Q: A phenylalanine on a short strand, with arginines in the loops nearby, marks this site on Excise, a protein from an unclassified Caudoviricetes phage. A nanobody is the binder, and both chains are numbered sequentially.

The target: MTVKQAVRYMTSEDVAESLGTTPKNVRNKAVEYVQTQGRRGLRGFQTGPKGRWRFRPSDVEAFAEGRLVK

The starting nanobody: EVQLVESGGGLVQAGDSLRLSCTASGRTISTSIVAWFRQAPGKEREFVSVIRPDFEYTDYADSVRGRFSISADSAKNTVYLQMNSLKPEDTAVYYCAVAGPLRAYIGYAPKDYDHWGQGTQVTVSS

Predicted complex (target, then binder):
Amino acid sequence: MTVKQAVRYMTSEDVAESLGTTPKNVRNKAVEYVQTQGRRGLRGFQTGPKGRWRFRPSDVEAFAEGRLVK
Amino acid sequence: EVQLVESGGGLVQAGDSLRLSCTASGRTISTSIVAWFRQAPGKEREFVSVIRPDFEYTDYADSVRGRFSISADSAKNTVYLQMNSLKPEDTAVYYCAVAGPLRAYIGYAPKDYDHWGQGTQVTVSS
Repeated sequence: MTVKQAVRYMTSEDVAESLGTTPKNVRNKAVEYVQTQGRRGLRGFQTGPKGRWRFRPSDVEAFAEGRLVK
Repeated sequence: EVQLVESGGGLVQAGDSLRLSCTASGRTISTSIVAWFRQAPGKEREFVSVIRPDFEYTDYADSVRGRFSISADSAKNTVYLQMNSLKPEDTAVYYCAVAGPLRAYIGYAPKDYDHWGQGTQVTVSS
């Protein structure tokens, strides 16, 4: 039996549905976070062969509340 | 200036455990991508494990999955590699490396990492 940490990551599609926007806008906000060194945008990371974006729900909540996430 | 210092290497018997440490200065590891690589004589550096503490993300090479465990202690700015059930084929110099914080992609190749430690020797005898 493999025990993993209970960390759930949202995809760009999940975030878009939650925030009422498009996956493209979500990805644009993720790129903005990298480009502005965390001053604006949505904090996320990329993994896997296609470099798909992943987001923690807490970072999505912080973005929705207008806070910058380090 | 970013500096990484590995420790904890040594000579052990097959089946033994060993814990490596990588302590950083000049960089906060909790928001960085930190990985372990290893290099056996005559081979290229190969990926062992990676951690991104702020995302609670970890991953492992298939050859070590289930035997090795990576963790971080942000208060000590240190990443650990717990190596259990060691085999002679685990014999190598182990390097820690760091990338970020401006990098979103968690990489698995040496070229994906900006700063490297000097390495610590692990030798597993049969």

How do they meet?

A: The nanobody's CDR2 and CDR3 loops converge on that residue, the target's Phe45. CDR2 also reaches Val7, Tyr9, Arg43 and Arg56, while CDR3 runs along the strand through Gln46 and Thr47. Every structure and outcome here is computed, and however believable, none has been measured.

Q: Each mutant carries one nanobody substitution and is compared with the parent sequence, the best so far. What does Asp54Glu do in CDR2?

A: Predicted affinity decreases. Aspartate forms a salt bridge with the target's Arg43 and a backbone hydrogen bond to Arg56. Glutamate keeps the charge, yet the mutant cannot be placed reliably, suggesting that the extra carbon spoils the fit.

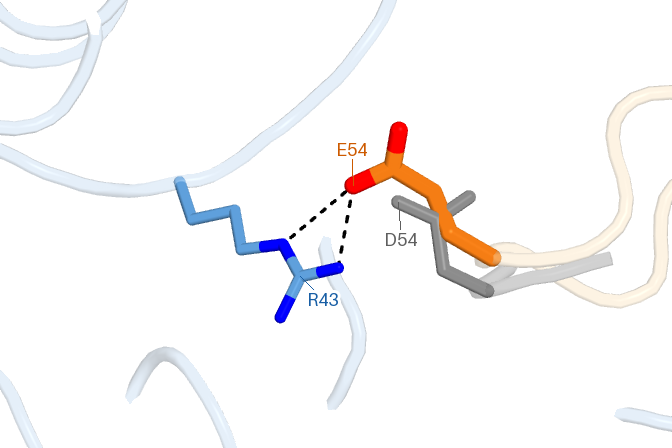
Asp54Glu beside the target's Arg43, with the old side chain gray, the new one orange and target residues blue. The close-ups each come from a single predicted structure, whose polar contacts are dashed; only those that persist from model to model count as bonds in the text.

Q: And its neighbor, Phe55Met?

A: The modelled interface improves, and this becomes the parent sequence. Both residues nestle against the target's Arg43, Gly44, Phe45 and Arg56, with a backbone hydrogen bond to Tyr9. The contacts don't explain the gain, though flexible methionine may settle more comfortably than a rigid ring.

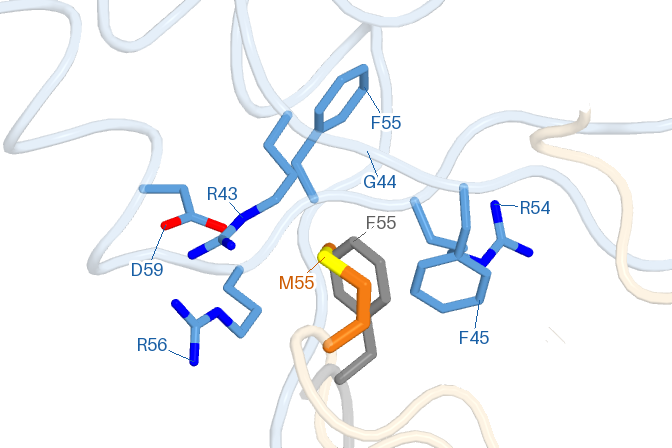
Phe55Met among the target's Arg43, Gly44, Phe45 and Arg56.

Q: What about Arg103Lys in CDR3?

A: Predicted affinity is essentially unchanged, so the parent sequence stays. Arginine only grazes the target's Val34, and lysine makes no lasting contact, so there seems little to lose.

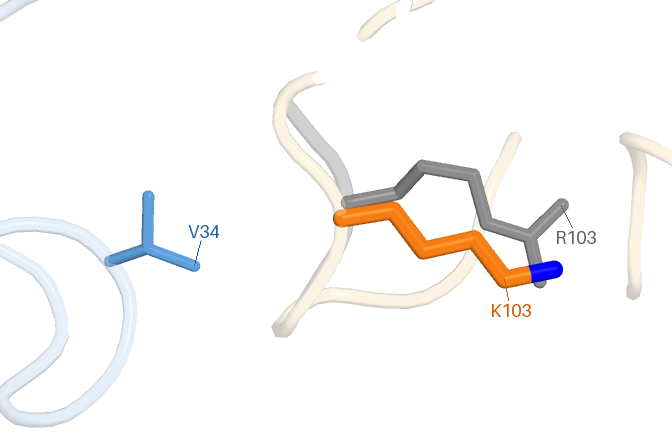
Arg103Lys near the target's Val34.

Q: How does Ala104Pro fare, one step along?

A: The modelled interface deteriorates. Alanine rests against the target's Trp53 and shares a main-chain hydrogen bond with Gln46. Proline keeps both and reaches Val34, but its ring may crowd the site or constrain the loop.

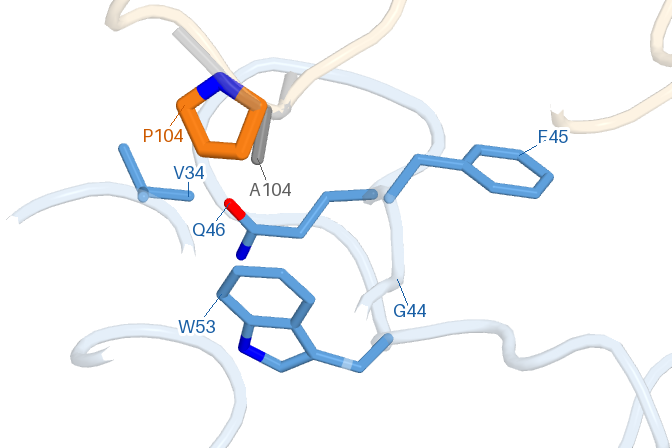
Ala104Pro with the target's Val34, Gln46 and Trp53.

Q: And Tyr105His, in the same loop?

A: Predicted affinity increases, and histidine joins Met55 in the parent sequence. Either ring lies against the target's Gln46, Thr47 and Gly51 and hydrogen-bonds to the Gly48 backbone. With the contacts alike, a better fit of the smaller ring to this glycine-rich loop is only an inference.

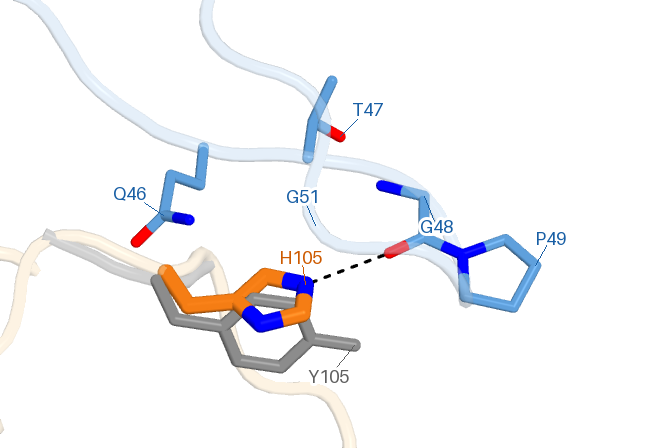
Tyr105His with the target's Gln46, Thr47, Gly48 and Gly51.

Q: What happens with Ala104Phe?

A: The modelled interface deteriorates sharply. Phenylalanine retains alanine's hydrogen bond and Trp53 contact, and also presses on the target's Val34 and Gln46. As with proline, more contact brings no benefit, so the space probably suits a small residue.

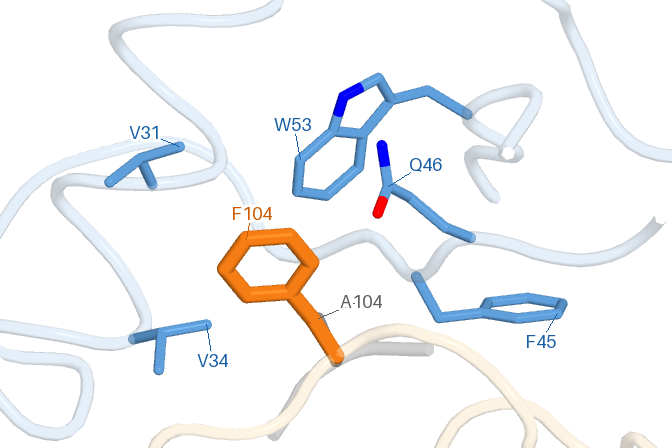
Ala104Phe with the target's Val34, Gln46 and Trp53.

Q: And His105Ser?

A: With serine, predicted affinity decreases. It merely brushes the target's Gln46, giving up histidine's contacts with Thr47 and Gly51 and the bond to Gly48. It appears too short to span this loop.

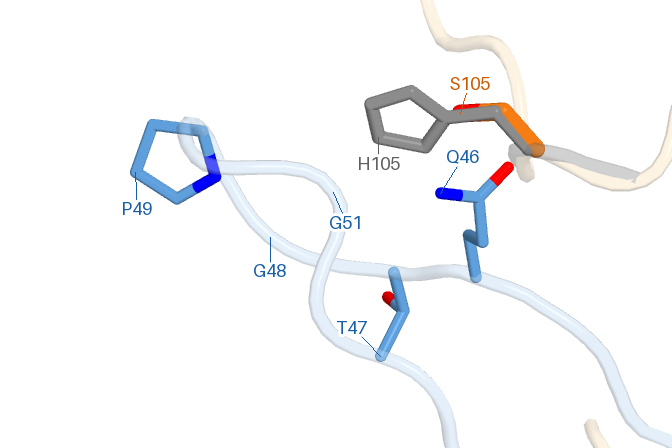
His105Ser with the target's Gln46, Thr47, Gly48 and Gly51.

Q: Further along CDR3, what does Tyr108Arg do?

A: The modelled interface deteriorates. Neither residue touches the target consistently, but the nanobody's Asp54, Leu102 and His105 lose their packing with Arg43, Val34 and Gly51, respectively. The effect seems indirect, perhaps through loop shape.

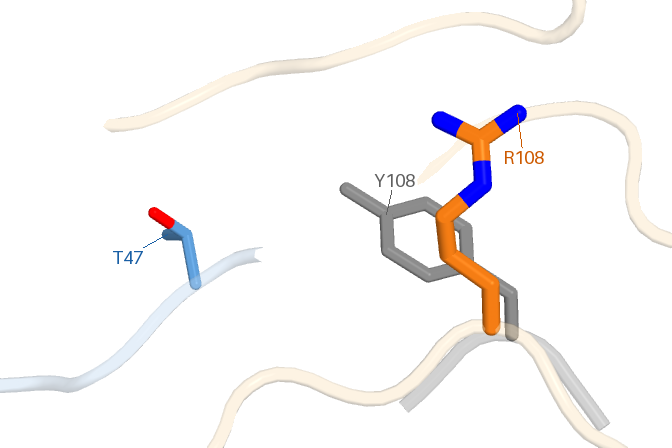
Tyr108Arg near the target's Thr47.

Q: How about Glu56Ser in CDR2?

A: Predicted affinity decreases steeply. In the parent sequence, glutamate lies against the target's Val7 and Arg56 and forms a salt bridge with the latter. Serine keeps the backbone bond to Tyr9 and hydrogen-bonds to Arg56, but this apparently cannot replace the charge and reach.

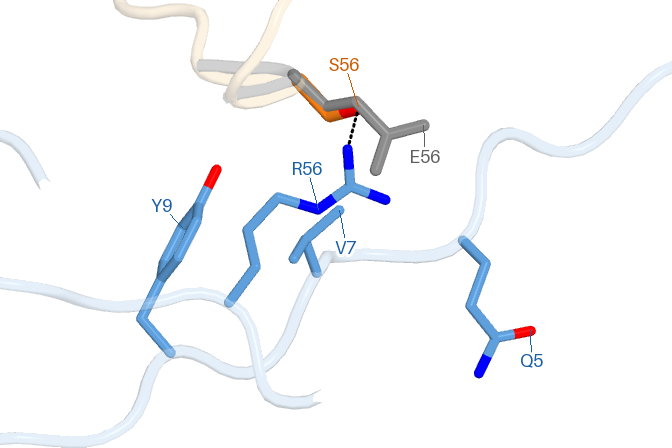
Glu56Ser with the target's Val7, Tyr9 and Arg56.

Q: What comes of Tyr108Phe?

A: The modelled interface deteriorates greatly. Only a hydroxyl is removed, and neither ring holds on to the target, so the contacts offer no explanation.

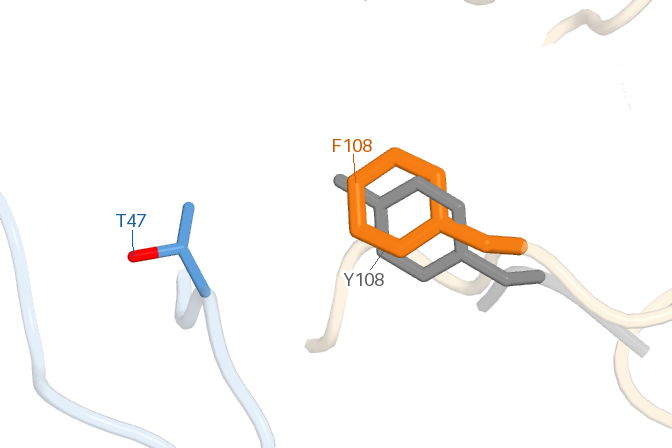
Tyr108Phe near the target's Thr47.

Q: And Leu102Phe, also in CDR3?

A: Here predicted affinity decreases. Leucine leans on Val34 in a target helix, whereas phenylalanine meets Tyr33 and Gln37. The nanobody's Ala104 gains packing with Gln46 while His105 loses Gly51, suggesting that the bulkier group nudges the loop.

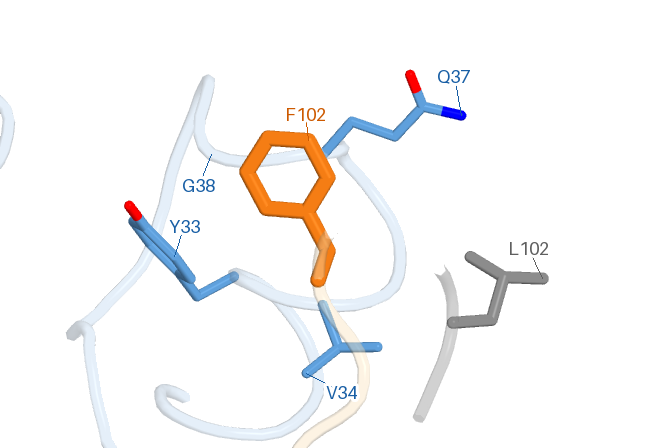
Leu102Phe with the target's Tyr33, Val34 and Gln37, the old binder overlaid on the new pose.

Q: What does Arg52Ala do in CDR2?

A: Predicted affinity decreases heavily, and the mutant has no dependable placement. Arginine only skims the target's Arg43, Gly44 and Phe45, which hardly accounts for this. It may help hold the nanobody's loops in shape.

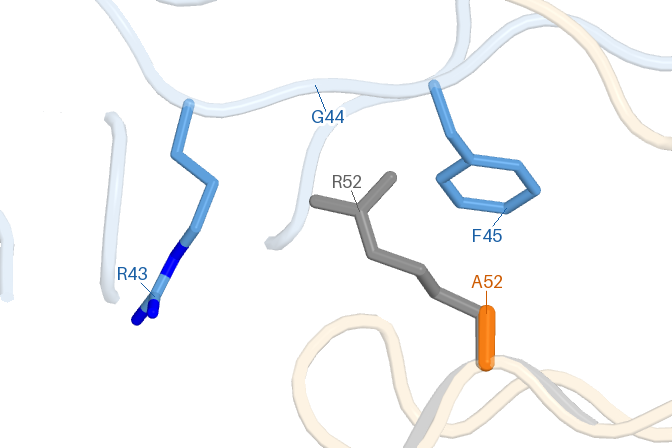
Arg52Ala near the target's Arg43, Gly44 and Phe45, the mutant overlaid on the parent's pose.

Q: And Ile106Glu in CDR3?

A: The modelled interface deteriorates severely. Isoleucine covers the target's Phe45 and pairs its backbone with Gln46; with glutamate, the arrangement of the complex becomes uncertain. Burying a charge against that nonpolar ring is probably costly.

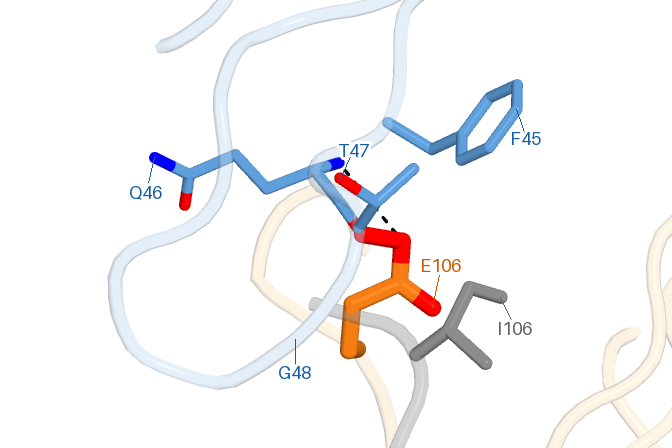
Ile106Glu with the target's Phe45, Gln46 and Thr47.

Q: How does Pro101Thr, earlier in that loop, turn out?

A: There is a large decrease in predicted affinity. Proline has no stable target contact, and threonine just grazes Val34, but the nanobody shifts. Its His105 trades packing with the target's Thr47 for Gly48 and Pro49, Ile106 picks up Thr47, and Asp54 and Leu102 lose their packing with Arg43 and Val34. Proline's rigidity may keep CDR3 aligned.

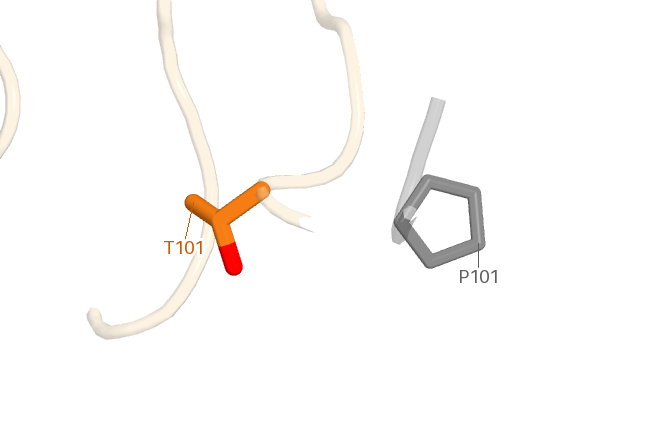
Pro101Thr, with the old binder overlaid on the new pose and no target residue close enough to draw.

Q: What about Tyr57Leu in CDR2?

A: The modelled interface deteriorates markedly. Tyrosine sits against the target's Tyr9 and Phe45, while the leucine mutant finds no convincing position. These aromatic partners seem to call for a broad, flat ring.

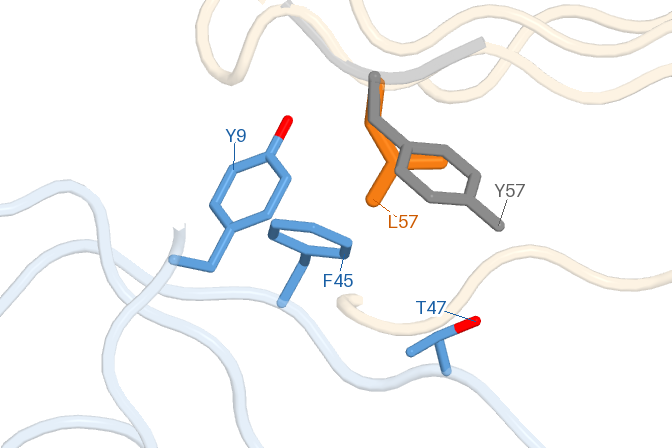
Tyr57Leu with the target's Tyr9, Phe45 and Thr47, the mutant overlaid on the parent's pose.

Q: And Tyr108Trp?

A: Predicted affinity decreases substantially. Tryptophan, like tyrosine, makes no persistent target contact, yet the nanobody's Leu102 slips from Val34 and His105 from Gly51. Since arginine and phenylalanine also do worse, tyrosine's particular shape and hydroxyl may support CDR3.

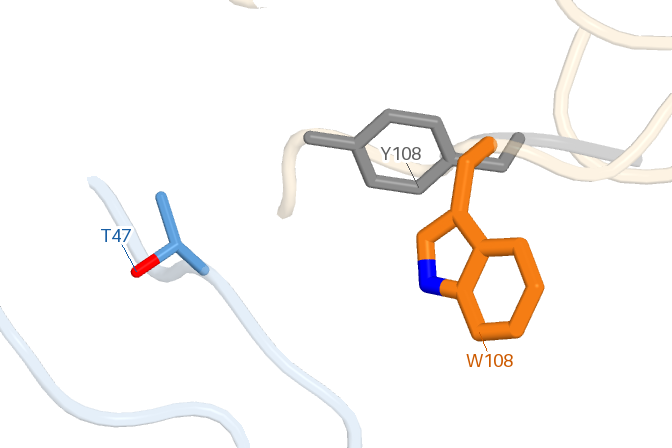
Tyr108Trp near the target's Thr47.

Q: What does Met55Phe do, with His105 now present?

A: The modelled interface deteriorates sharply. The restored phenylalanine has the same target partners as methionine, but the nanobody's Glu56 loses its salt bridge with Arg56. Methionine may therefore help by letting that neighboring pair form.

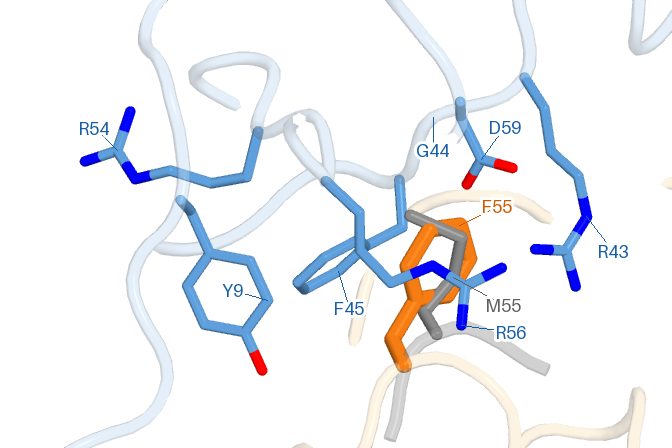
Met55Phe among the target's Tyr9, Arg43, Phe45 and Arg56.

Q: And Asp54Asn?

A: A steep decrease in predicted affinity follows, with no trustworthy model of the complex. Asparagine has aspartate's size but lacks the charge for a salt bridge with the target's Arg43. Taken with the glutamate mutant, this suggests that both charge and length matter.

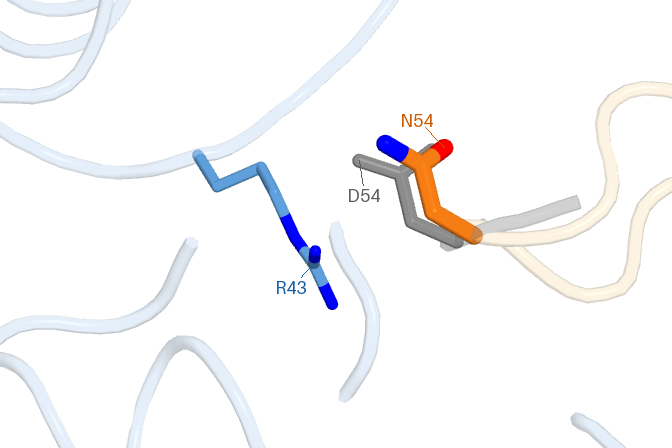
Asp54Asn beside the target's Arg43.

Q: How does Arg52Asn fare?

A: The modelled interface deteriorates greatly, and the nanobody's placement is again unresolved. Arginine's faint contacts with the target's Arg43, Gly44 and Phe45 explain little, but neither alanine nor polar asparagine replaces it, consistent with a structural role.

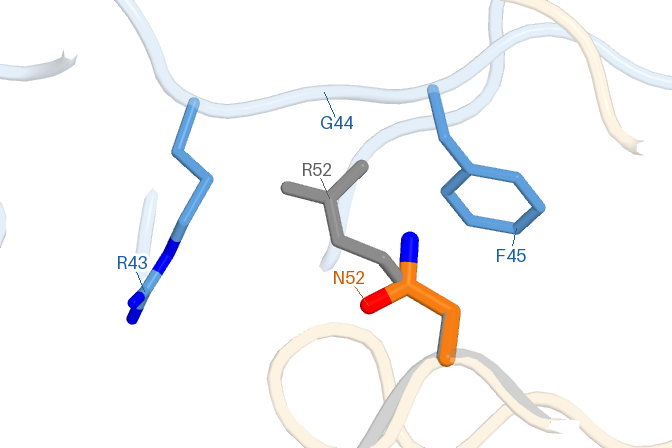
Arg52Asn near the target's Arg43, Gly44 and Phe45, the mutant overlaid on the parent's pose.

Q: Which design comes out best overall?

A: Phe55Met + Tyr105His, whose interface is confidently modelled and whose predicted affinity is far above the starting nanobody's.

Its sequence: EVQLVESGGGLVQAGDSLRLSCTASGRTISTSIVAWFRQAPGKEREFVSVIRPDMEYTDYADSVRGRFSISADSAKNTVYLQMNSLKPEDTAVYYCAVAGPLRAHIGYAPKDYDHWGQGTQVTVSS

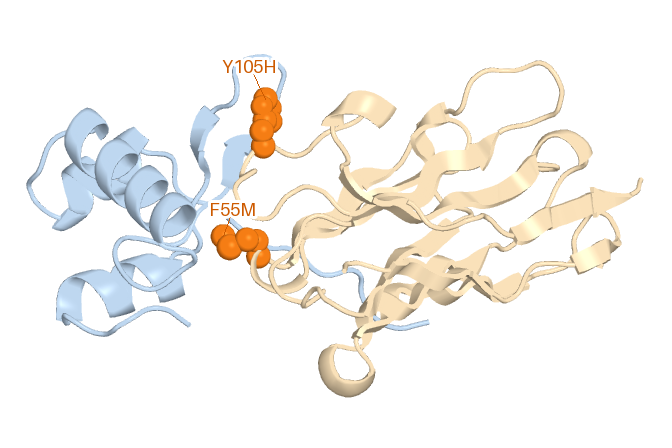
The whole final complex, with the target pale blue, the nanobody pale orange and the side chains that differ from the start as orange spheres.

Q: So what does this target want from a binder?

A: The predictions favor nonpolar cover for the target's Phe45, supplied by the nanobody's flexible Met55, aromatic Tyr57 and branched Ile106. They also favor acids facing the target's arginines: short Asp54 for Arg43 and longer Glu56 for Arg56.

In CDR3, the backbones of Ala104 and Ile106 pair with the target's Gln46. The preferred side chains are a small one at 104, leucine at 102 against the target's Val34, and histidine's compact polar ring at 105 against the loop around Gly48.

The predictions argue against bulk at nanobody positions 102 and 104, phenylalanine at 55, serine at 105, an acid at 106 and neutralizing Asp54 or Glu56. They also favor keeping the nanobody's Arg52, Pro101 and Tyr108: these scarcely touch the target, yet every replacement tried decreases predicted affinity.